Interviewer: The site centers on an aspartate in a target strand, ringed by isoleucines. The target is a bacterial DUF2442 domain-containing protein: MKYPRINYIEILENYKIFVIFNNGQIKIYSVSNLLNEKPFTAFRDKNLFLNAKKEQNGYGIIWNDEIDISEYEIWKNGKNIINLKNL

The binder is an antibody Fv, its heavy chain (HC) and light chain (LC) each numbered sequentially, and it starts as: VH: QVQLVQSGGEVKKPGASVKVSCKASGYLSFRSDLSWVRQAPGQGLEWMGWIRKKDGETKYAQKVQGRVSMTIDTHTSTANMELRSLRSDDTAVYYCAKGQPSFYSDYNTYGLDVWGQGTTVTVSS VL: DVVMTQSPLSLPVTLGQPASISCRSSQSLLHSDGNNYLSWFQQRPGQSPRRLIYKASTRDSGVPDRFSGSGSGTDFTLKISRVEAEDVGVYYCMQTVQSLYTFGGGTKVEIK

Backbone model:
């Protein structure tokens, strides 16, 4: 299956992540539904959640050795906001 | 947290192929690789290869190069290992095992932290 | 390929006594990130392997503290400070410093 890679991320309030994909699509992804599942229970430490980085080739978002979220998860379950190519 | 559940055992004739599946339940990091490791009766562990979840890159041990194919479905977190042109010395228990990602290296793992239950493959005429 | 050599091949031990297993590699397992990419596994009779130690000396969660790993570069040791009946099995070292992983030949620990 072909789907876009992540170009840009920004951590928002309330456990949300602003994501721009390389096809111009913007999505907001919430980790709230994951907070009761390991390893994501660690996100209850606010400083950890804020310390996210985009994987170099856009395959996901990384927090540490144990915690990451794939671009596929975000693409599939993120809320569509706007596609920049439609502006 | 991650559990690896493998498909059932198989009996095959020489020259046939076998496909062993491995399904990950729970969280499987996109940075993980899944290794296949086999163990012939009374013998040690033999690493066969890995497949990296994020991009499907594979590395195969030289002994099985050309006869093995590994795939992973990123949607279902199901990996498959196919071994072709079976010989009697391919009789073994086949394990899948998860590589632990390293924060300091995108390409190395800290070893195989979760193992499947194993799948017995018997090759006999 | 990195060759991993374990000794001894068989290790009979009296209950409550220490055990020591050696693993040597044909190349350094010390990565430029400062970590040794060596792990130790236990395989009890009839079971799947279980990782005990990673990064040469880091114990996995739930592994008893009688297990310890040491060493760097090419020479590594797994120690069991006091062997218990449940420690019977085969122990393997493995390197993941290179993309082609390799196991040691195994050391069988048994109670004499």
């Amino acid at each position: 299956m072909k789907y876009p890679r992540i170009n840009y991320i920004e951590i928002l309030e309330n456990y949300k992540i602003f994501v721009i994909f390389n096809n111009g699509q913007i999505k907001i992804y919430s980790v709230s539904n994951l907070l009761n599942e390991k390893p994501f229970t660690a996100f209850r430490d606010k400083n950890l959640f804020l310390n996210a980085k985009k994987e170099q080739n856009g395959y996901g978002i990384i927090w540490n050795d144990e915690i990451d979220i794939s671009e596929y998860e975000i693409w599939k379950n993120g809320k569509n906001i706007i596609n920049l190519k439609n502006l | 947290q991650v559990q690896l559940v493998q498909s059932g055992g198989e009996v095959k004739k020489p020259g046939a192929s076998v496909k062993v599946s491995c399904k990950a339940s729970g969280y499987l990091s996109f940075r993980s690789d899944l290794s296949w490791v086999r163990q012939a009766p009374g013998q040690g562990l033999e690493w066969m290869g890995w497949i990296r979840k994020k991009d499907g890159e594979t590395k195969y041990a030289q002994k099985v190069q050309g006869r093995v194919s590994m795939t992973i479905d990123t949607h279902t977190s199901t990996a498959n290992m196919e071994l072709r042109s079976l010989r009697s010395d391919d009789t073994a228990v086949y394990y899948c095992a998860k590589g632990q990602p390293s924060f300091y290296s995108d390409y190395n793992t800290y070893g195989l932290d979760v193992w499947g239950q194993g799948t017995t493959v018997t090759v006999s005429s | 390929d990195v060759v991993m050599t374990q000794s001894p091949l068989s290790l009979p031990v009296t209950l409550g006594q220490p055990a020591s297993i050696s693993c040597r590699s044909s190349q350094s397992l010390l990565h430029s990130d400062g970590n040794n990419y060596l792990s130790w596994f236990q395989q009890r009779p009839g079971q799947s392997p279980r990782r005990l130690i990673y990064k040469a000396s880091t114990r996995d969660s739930g592994v008893p503290d009688r297990f310890s790993g040491s060493g760097s570069g090419t020479d590594f040791t797994l120690k069991i400070s006091r062997v218990e009946a449940e420690d019977v099995g085969v122990y393997y070292c493995m390197q993941t410093v290179q993309s082609l992983y390799t196991f040691g030949g195994g050391t069988k620990v048994e109670i004499k």

How does it meet that aspartate?

Designer: All structures here are models, and every verdict on binding is a prediction drawn from them, with nothing measured. Target Asp68 meets HC Tyr27, Ser29, Phe30 and Arg31, all in CDR-H1. CDR-H2 reaches target Glu55 and Tyr59, and CDR-H3 lies against target Asp65. This design is the initial template, meaning the running best on which each variant is built.

Interviewer: What happens with HC Phe30Leu and Arg31His?

Designer: The variant ranks far worse, with no reliable pose. In the template, Phe30 lies against target Glu55, Tyr59, Gly60, Ile62 and the stretch from Asp68 to Ser70, while Arg31 forms a salt bridge with Asp68. Leucine offers less surface, and histidine is shorter and mostly neutral, so either could be responsible.

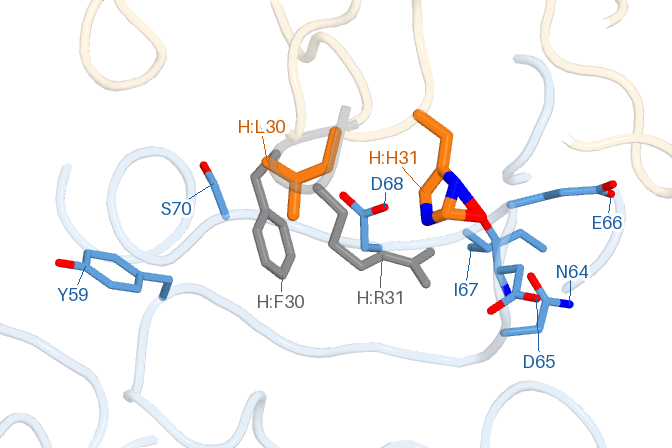
HC Phe30Leu and Arg31His near target Tyr59, Asp65 and Asp68, with old side chains gray, new ones orange and target residues blue. Throughout, dashed lines are the polar contacts of just the one model drawn; some don't hold up in repeat predictions, and the text doesn't count them.

Interviewer: And HC Ser29Ile with Phe103Val?

Designer: It comes out far behind in the prediction, and its placement is uncertain. Isoleucine has no hydroxyl to continue Ser29's hydrogen bond to target Asp68. Valine may be too short to replace Phe103, which extends from CDR-H3 over target Ile62, Asn64 and Asp65.

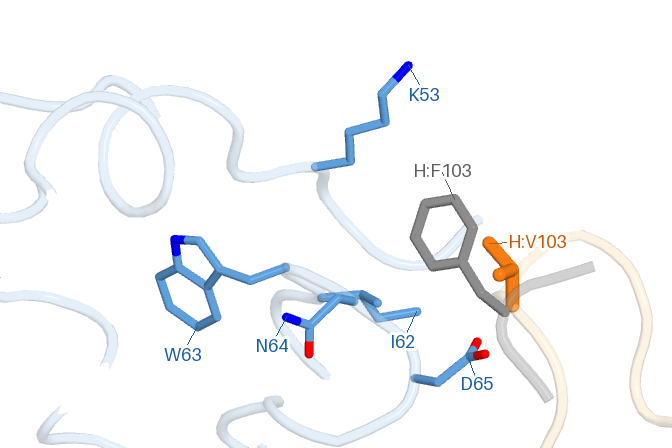
HC Phe103Val beside target Ile62, Asn64 and Asp65.

Interviewer: How about HC Tyr27Asn and Arg31Glu?

Designer: That pair is predicted to bind much worse, without a trustworthy pose. Tyr27 rests on target Pro39 and Phe40 and hydrogen-bonds to Asp68, including its backbone. Asparagine lacks the ring, and glutamate probably brings repulsion where arginine complemented Asp68.

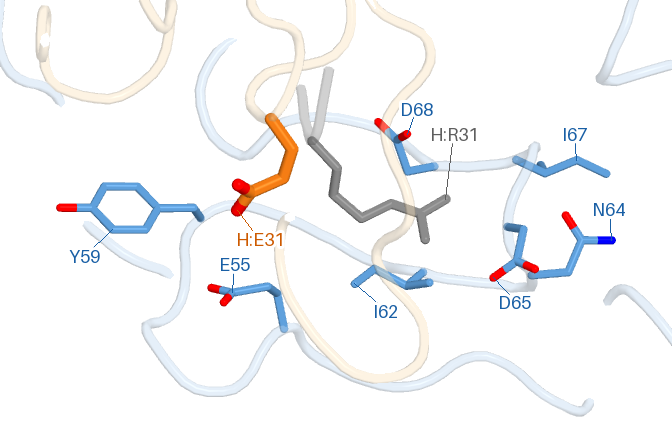
HC Arg31Glu near target Ile62, Asp65 and Asp68.

Interviewer: Suppose HC Ser29His is paired with Pro101His.

Designer: It is greatly inferior by the score, and no clear binding arrangement emerges. Histidine can hydrogen-bond, but may not fit where serine meets target Asp68. Pro101 only grazes target Asp65, though its rigidity could help shape CDR-H3.

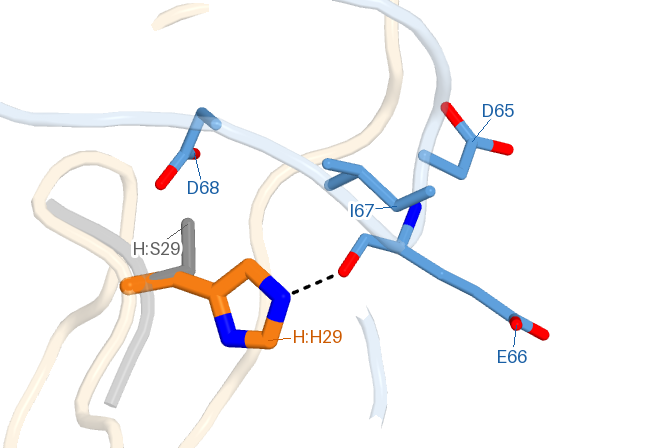
HC Ser29His beside target Asp65, Glu66 and Asp68.

Interviewer: What do HC Arg31Leu and Phe103Gln do?

Designer: The expectation is a much weaker binder, with an unresolved pose. Besides its salt bridge, Arg31 hydrogen-bonds to the backbone of target Asn64 and Asp65, and a leucine side chain can do neither. Glutamine meanwhile puts a polar group where Phe103 met hydrophobic target Ile62.

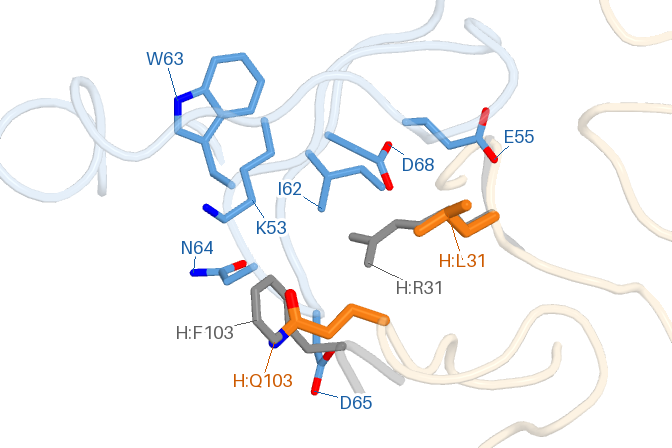
HC Arg31Leu and Phe103Gln near target Ile62, Asn64, Asp65 and Asp68.

Interviewer: And HC Arg31His alongside Pro101Ala?

Designer: Far worse in the ranking, with no dependable contacts to inspect. Histidine seems unable to span target Asp68 and the neighboring backbone as arginine does, but alanine could also loosen CDR-H3.

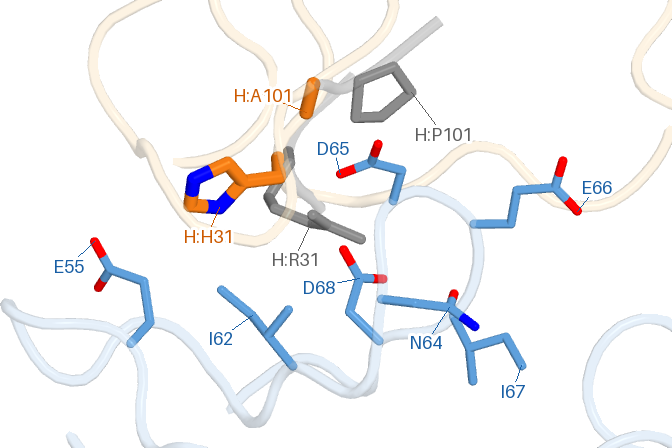
HC Arg31His and Pro101Ala near target Asn64, Asp65 and Asp68.

Interviewer: Where do HC Arg31Ser and Lys54Trp land?

Designer: A long way behind in the prediction, with the docking in doubt. Lys54, in CDR-H2, pairs with target Glu55 and leans on Tyr59. These substitutions remove the positive charges of both salt bridges, probably a poor match for such an acidic surface.

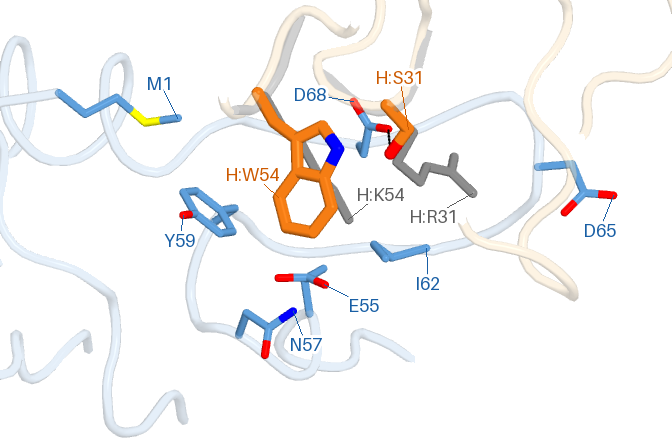
HC Arg31Ser and Lys54Trp near target Glu55, Tyr59 and Asp68.

Interviewer: What about HC Phe30Ile with Ser102Gly?

Designer: This ranks much worse and gives no convincing pose. Branched isoleucine may not lie over target Gly60 and Ile62 as a flat ring does. Ser102 merely brushes target Asp65, but glycine adds flexibility that could matter too.

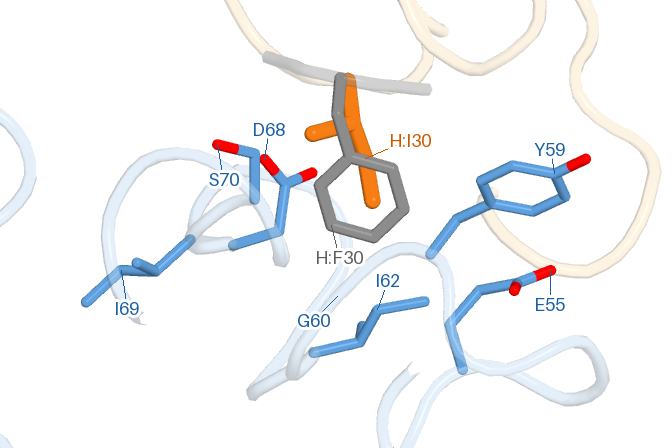
HC Phe30Ile beside target Tyr59, Gly60 and Ile62.

Interviewer: And HC Ser29His combined with Ser102Tyr?

Designer: Predicted binding is far worse, and the complex is poorly defined. Both small serines become rings, one at the hydrogen bond to target Asp68 and the other near Asp65. Crowding is plausible, though unproven at either position.

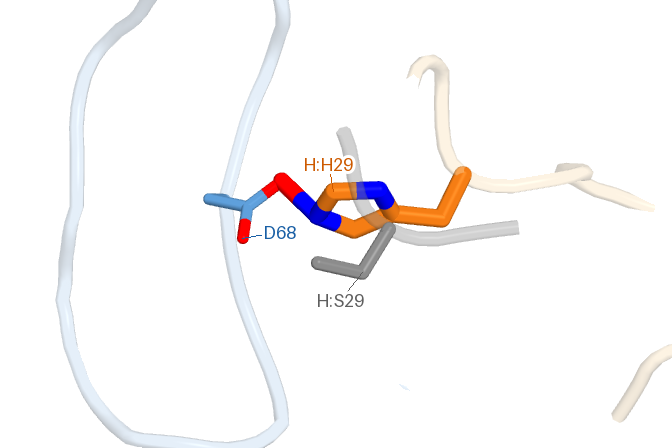
HC Ser29His beside target Asp68.

Interviewer: How do HC Ser29Asn and Phe30Trp fare?

Designer: By the score they are markedly inferior, with no settled pose. Asparagine stays polar and tryptophan aromatic, but both are larger. The fit against target Asp68 and the adjacent Gly60 patch may depend on shape as well as chemistry.

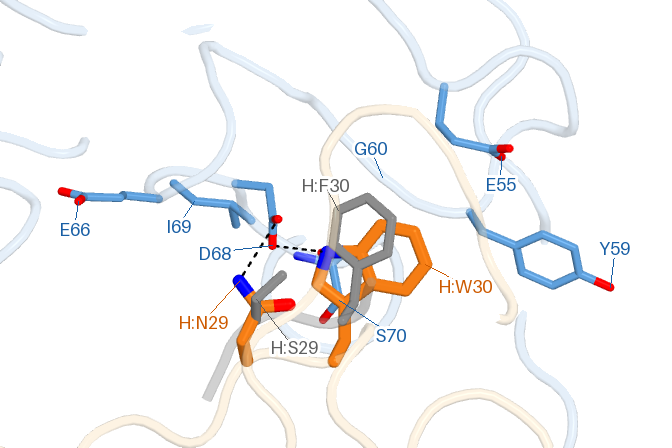
HC Phe30Trp and Ser29Asn near target Tyr59, Gly60 and Asp68.

Interviewer: Take HC Arg31His with Pro101Arg.

Designer: That variant is expected to be a far weaker binder, and its pose is unreliable. A new arginine near target Asp65 does not rescue it, which suggests that a positive charge has to be well placed, as Arg31 is against Asp68.

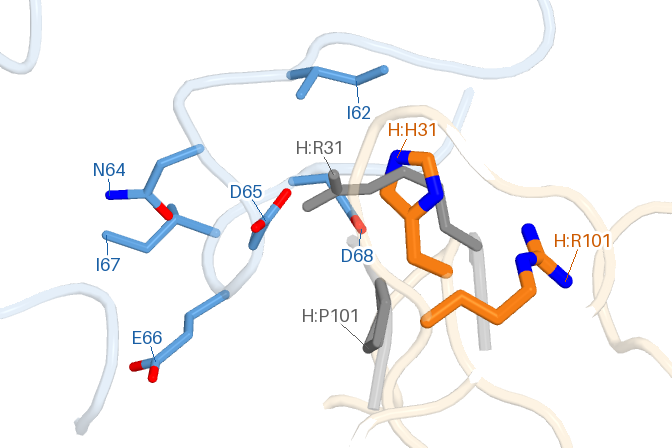
HC Arg31His and Pro101Arg near target Asp65, Glu66 and Asp68.

Interviewer: What comes of HC Asp55Ser and Phe103Met?

Designer: It ranks worse. Serine loses Asp55's packing on target Tyr59, and the neighboring HC Lys54 loses its salt bridge to target Glu55. Methionine leaves target Ile62 but keeps Asn64 and the backbone hydrogen bond to Asp65. A loosened CDR-H2 could explain the drop, though the substitutions aren't separated.

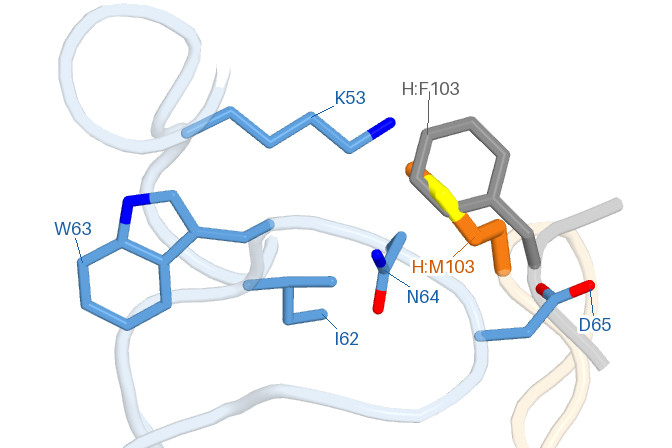
HC Phe103Met beside target Ile62, Asn64 and Asp65.

Interviewer: And HC Phe30Tyr plus Phe103Tyr?

Designer: They come out far behind in the prediction, lacking a credible pose. Each ring gains only a hydroxyl. Both phenylalanines touch target Ile62, and there may be no room or hydrogen-bond partner for one of the added groups.

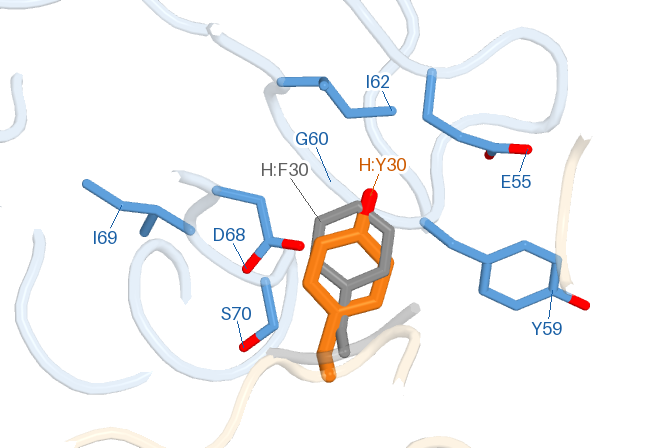
HC Phe30Tyr beside target Tyr59, Gly60 and Ile62.

Interviewer: What of HC Phe30Pro and Tyr110Phe?

Designer: The pair is predicted to bind much worse, with its position on the target unclear. Proline removes Phe30's broad packing and constrains the CDR-H1 backbone. That seems likelier to matter than the hydroxyl of Tyr110, a CDR-H3 residue that hardly reaches target Asp65.

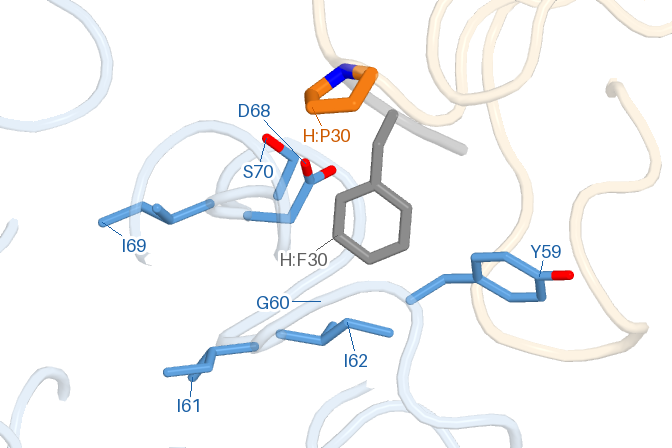
HC Phe30Pro beside target Gly60, Ile62 and Asp68.

Interviewer: How about HC Ser102His with Phe103Leu?

Designer: It ranks better, and both substitutions enter the template. Histidine skims target Asp65 much as serine did. Leucine retains the packing on target Asn64 and the backbone hydrogen bond to Asp65, but no longer packs on Ile62 or Asp65. These contacts don't explain the gain, though they suggest the ring is dispensable.

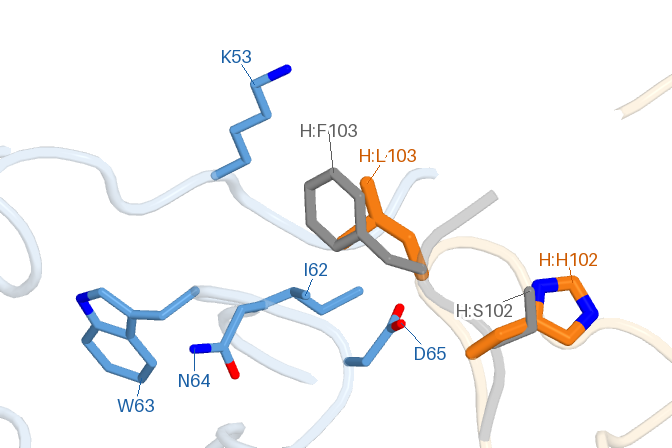
HC Phe103Leu and Ser102His near target Ile62, Asn64 and Asp65.

Interviewer: And HC Tyr27Trp with LC Tyr101Trp?

Designer: This is expected to be a stronger binder than the updated template, so both carry forward. HC Trp27 keeps target Phe40 and the hydrogen bond to Asp68's backbone. It trades Pro39 and the other Asp68 contacts for packing on Leu34 and Glu73, so the larger ring may suit this partly hydrophobic patch. LC position 101, in CDR-L3, makes no lasting target contact either way, but an indirect contribution remains possible.

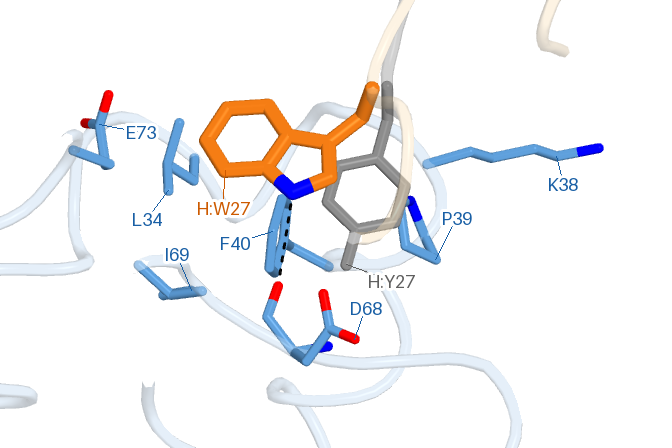
HC Tyr27Trp near target Leu34, Phe40, Asp68 and Glu73.

Interviewer: What about HC Ser29Thr and Phe30Leu?

Designer: It is far inferior to the template by the score, and no firm pose appears. Threonine keeps a hydroxyl for target Asp68 but adds a methyl, while leucine gives up the ring over Gly60 and Ile62. Even conservative changes seem to disturb this fit.

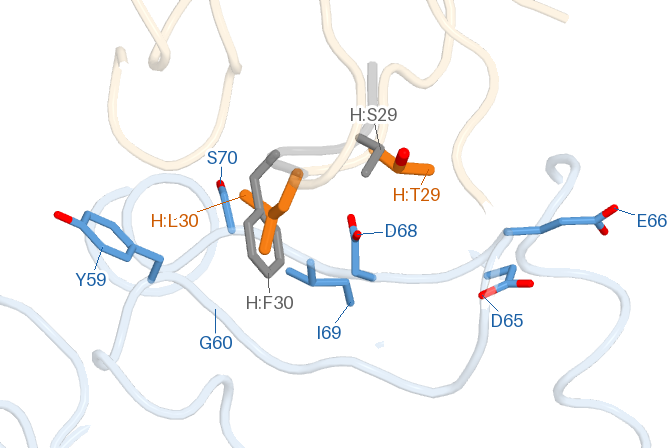
HC Phe30Leu and Ser29Thr near target Tyr59, Gly60 and Asp68.

Interviewer: Which design is best overall?

Designer: The one carrying HC Tyr27Trp, Ser102His and Phe103Leu with LC Tyr101Trp. It ranks far better than the start, and its interface is confidently modeled: VH: QVQLVQSGGEVKKPGASVKVSCKASGWLSFRSDLSWVRQAPGQGLEWMGWIRKKDGETKYAQKVQGRVSMTIDTHTSTANMELRSLRSDDTAVYYCAKGQPHLYSDYNTYGLDVWGQGTTVTVSS VL: DVVMTQSPLSLPVTLGQPASISCRSSQSLLHSDGNNYLSWFQQRPGQSPRRLIYKASTRDSGVPDRFSGSGSGTDFTLKISRVEAEDVGVYYCMQTVQSLWTFGGGTKVEIK

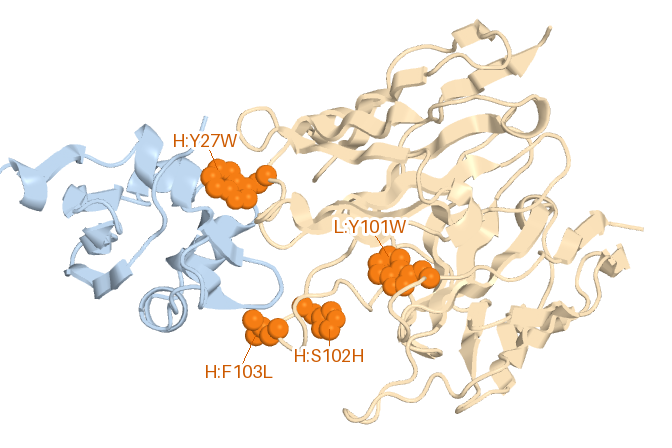
The final complex, target pale blue and binder pale orange, with side chains that differ from the start as orange spheres.

Interviewer: So what does this target want?

Designer: The predictions favor an intact CDR-H1 core: a small hydroxyl at HC Ser29 for target Asp68, a plain aromatic ring at HC Phe30 over Gly60 and Ile62, and a long cation at HC Arg31 for Asp68 and the nearby backbone. Every variant altering that trio ranks far worse, although no substitution is tested alone.

Around it, they favor tryptophan at HC 27 against target Leu34 and Phe40, HC Lys54 and Asp55 facing target Glu55 and Tyr59, and leucine at HC 103 with its backbone bonded to target Asp65. HC framework residues Thr74 and His75 add contacts with target Tyr3, and His75 with Tyr72. Avoid enlarging Ser29, reshaping Phe30 or giving up either salt bridge.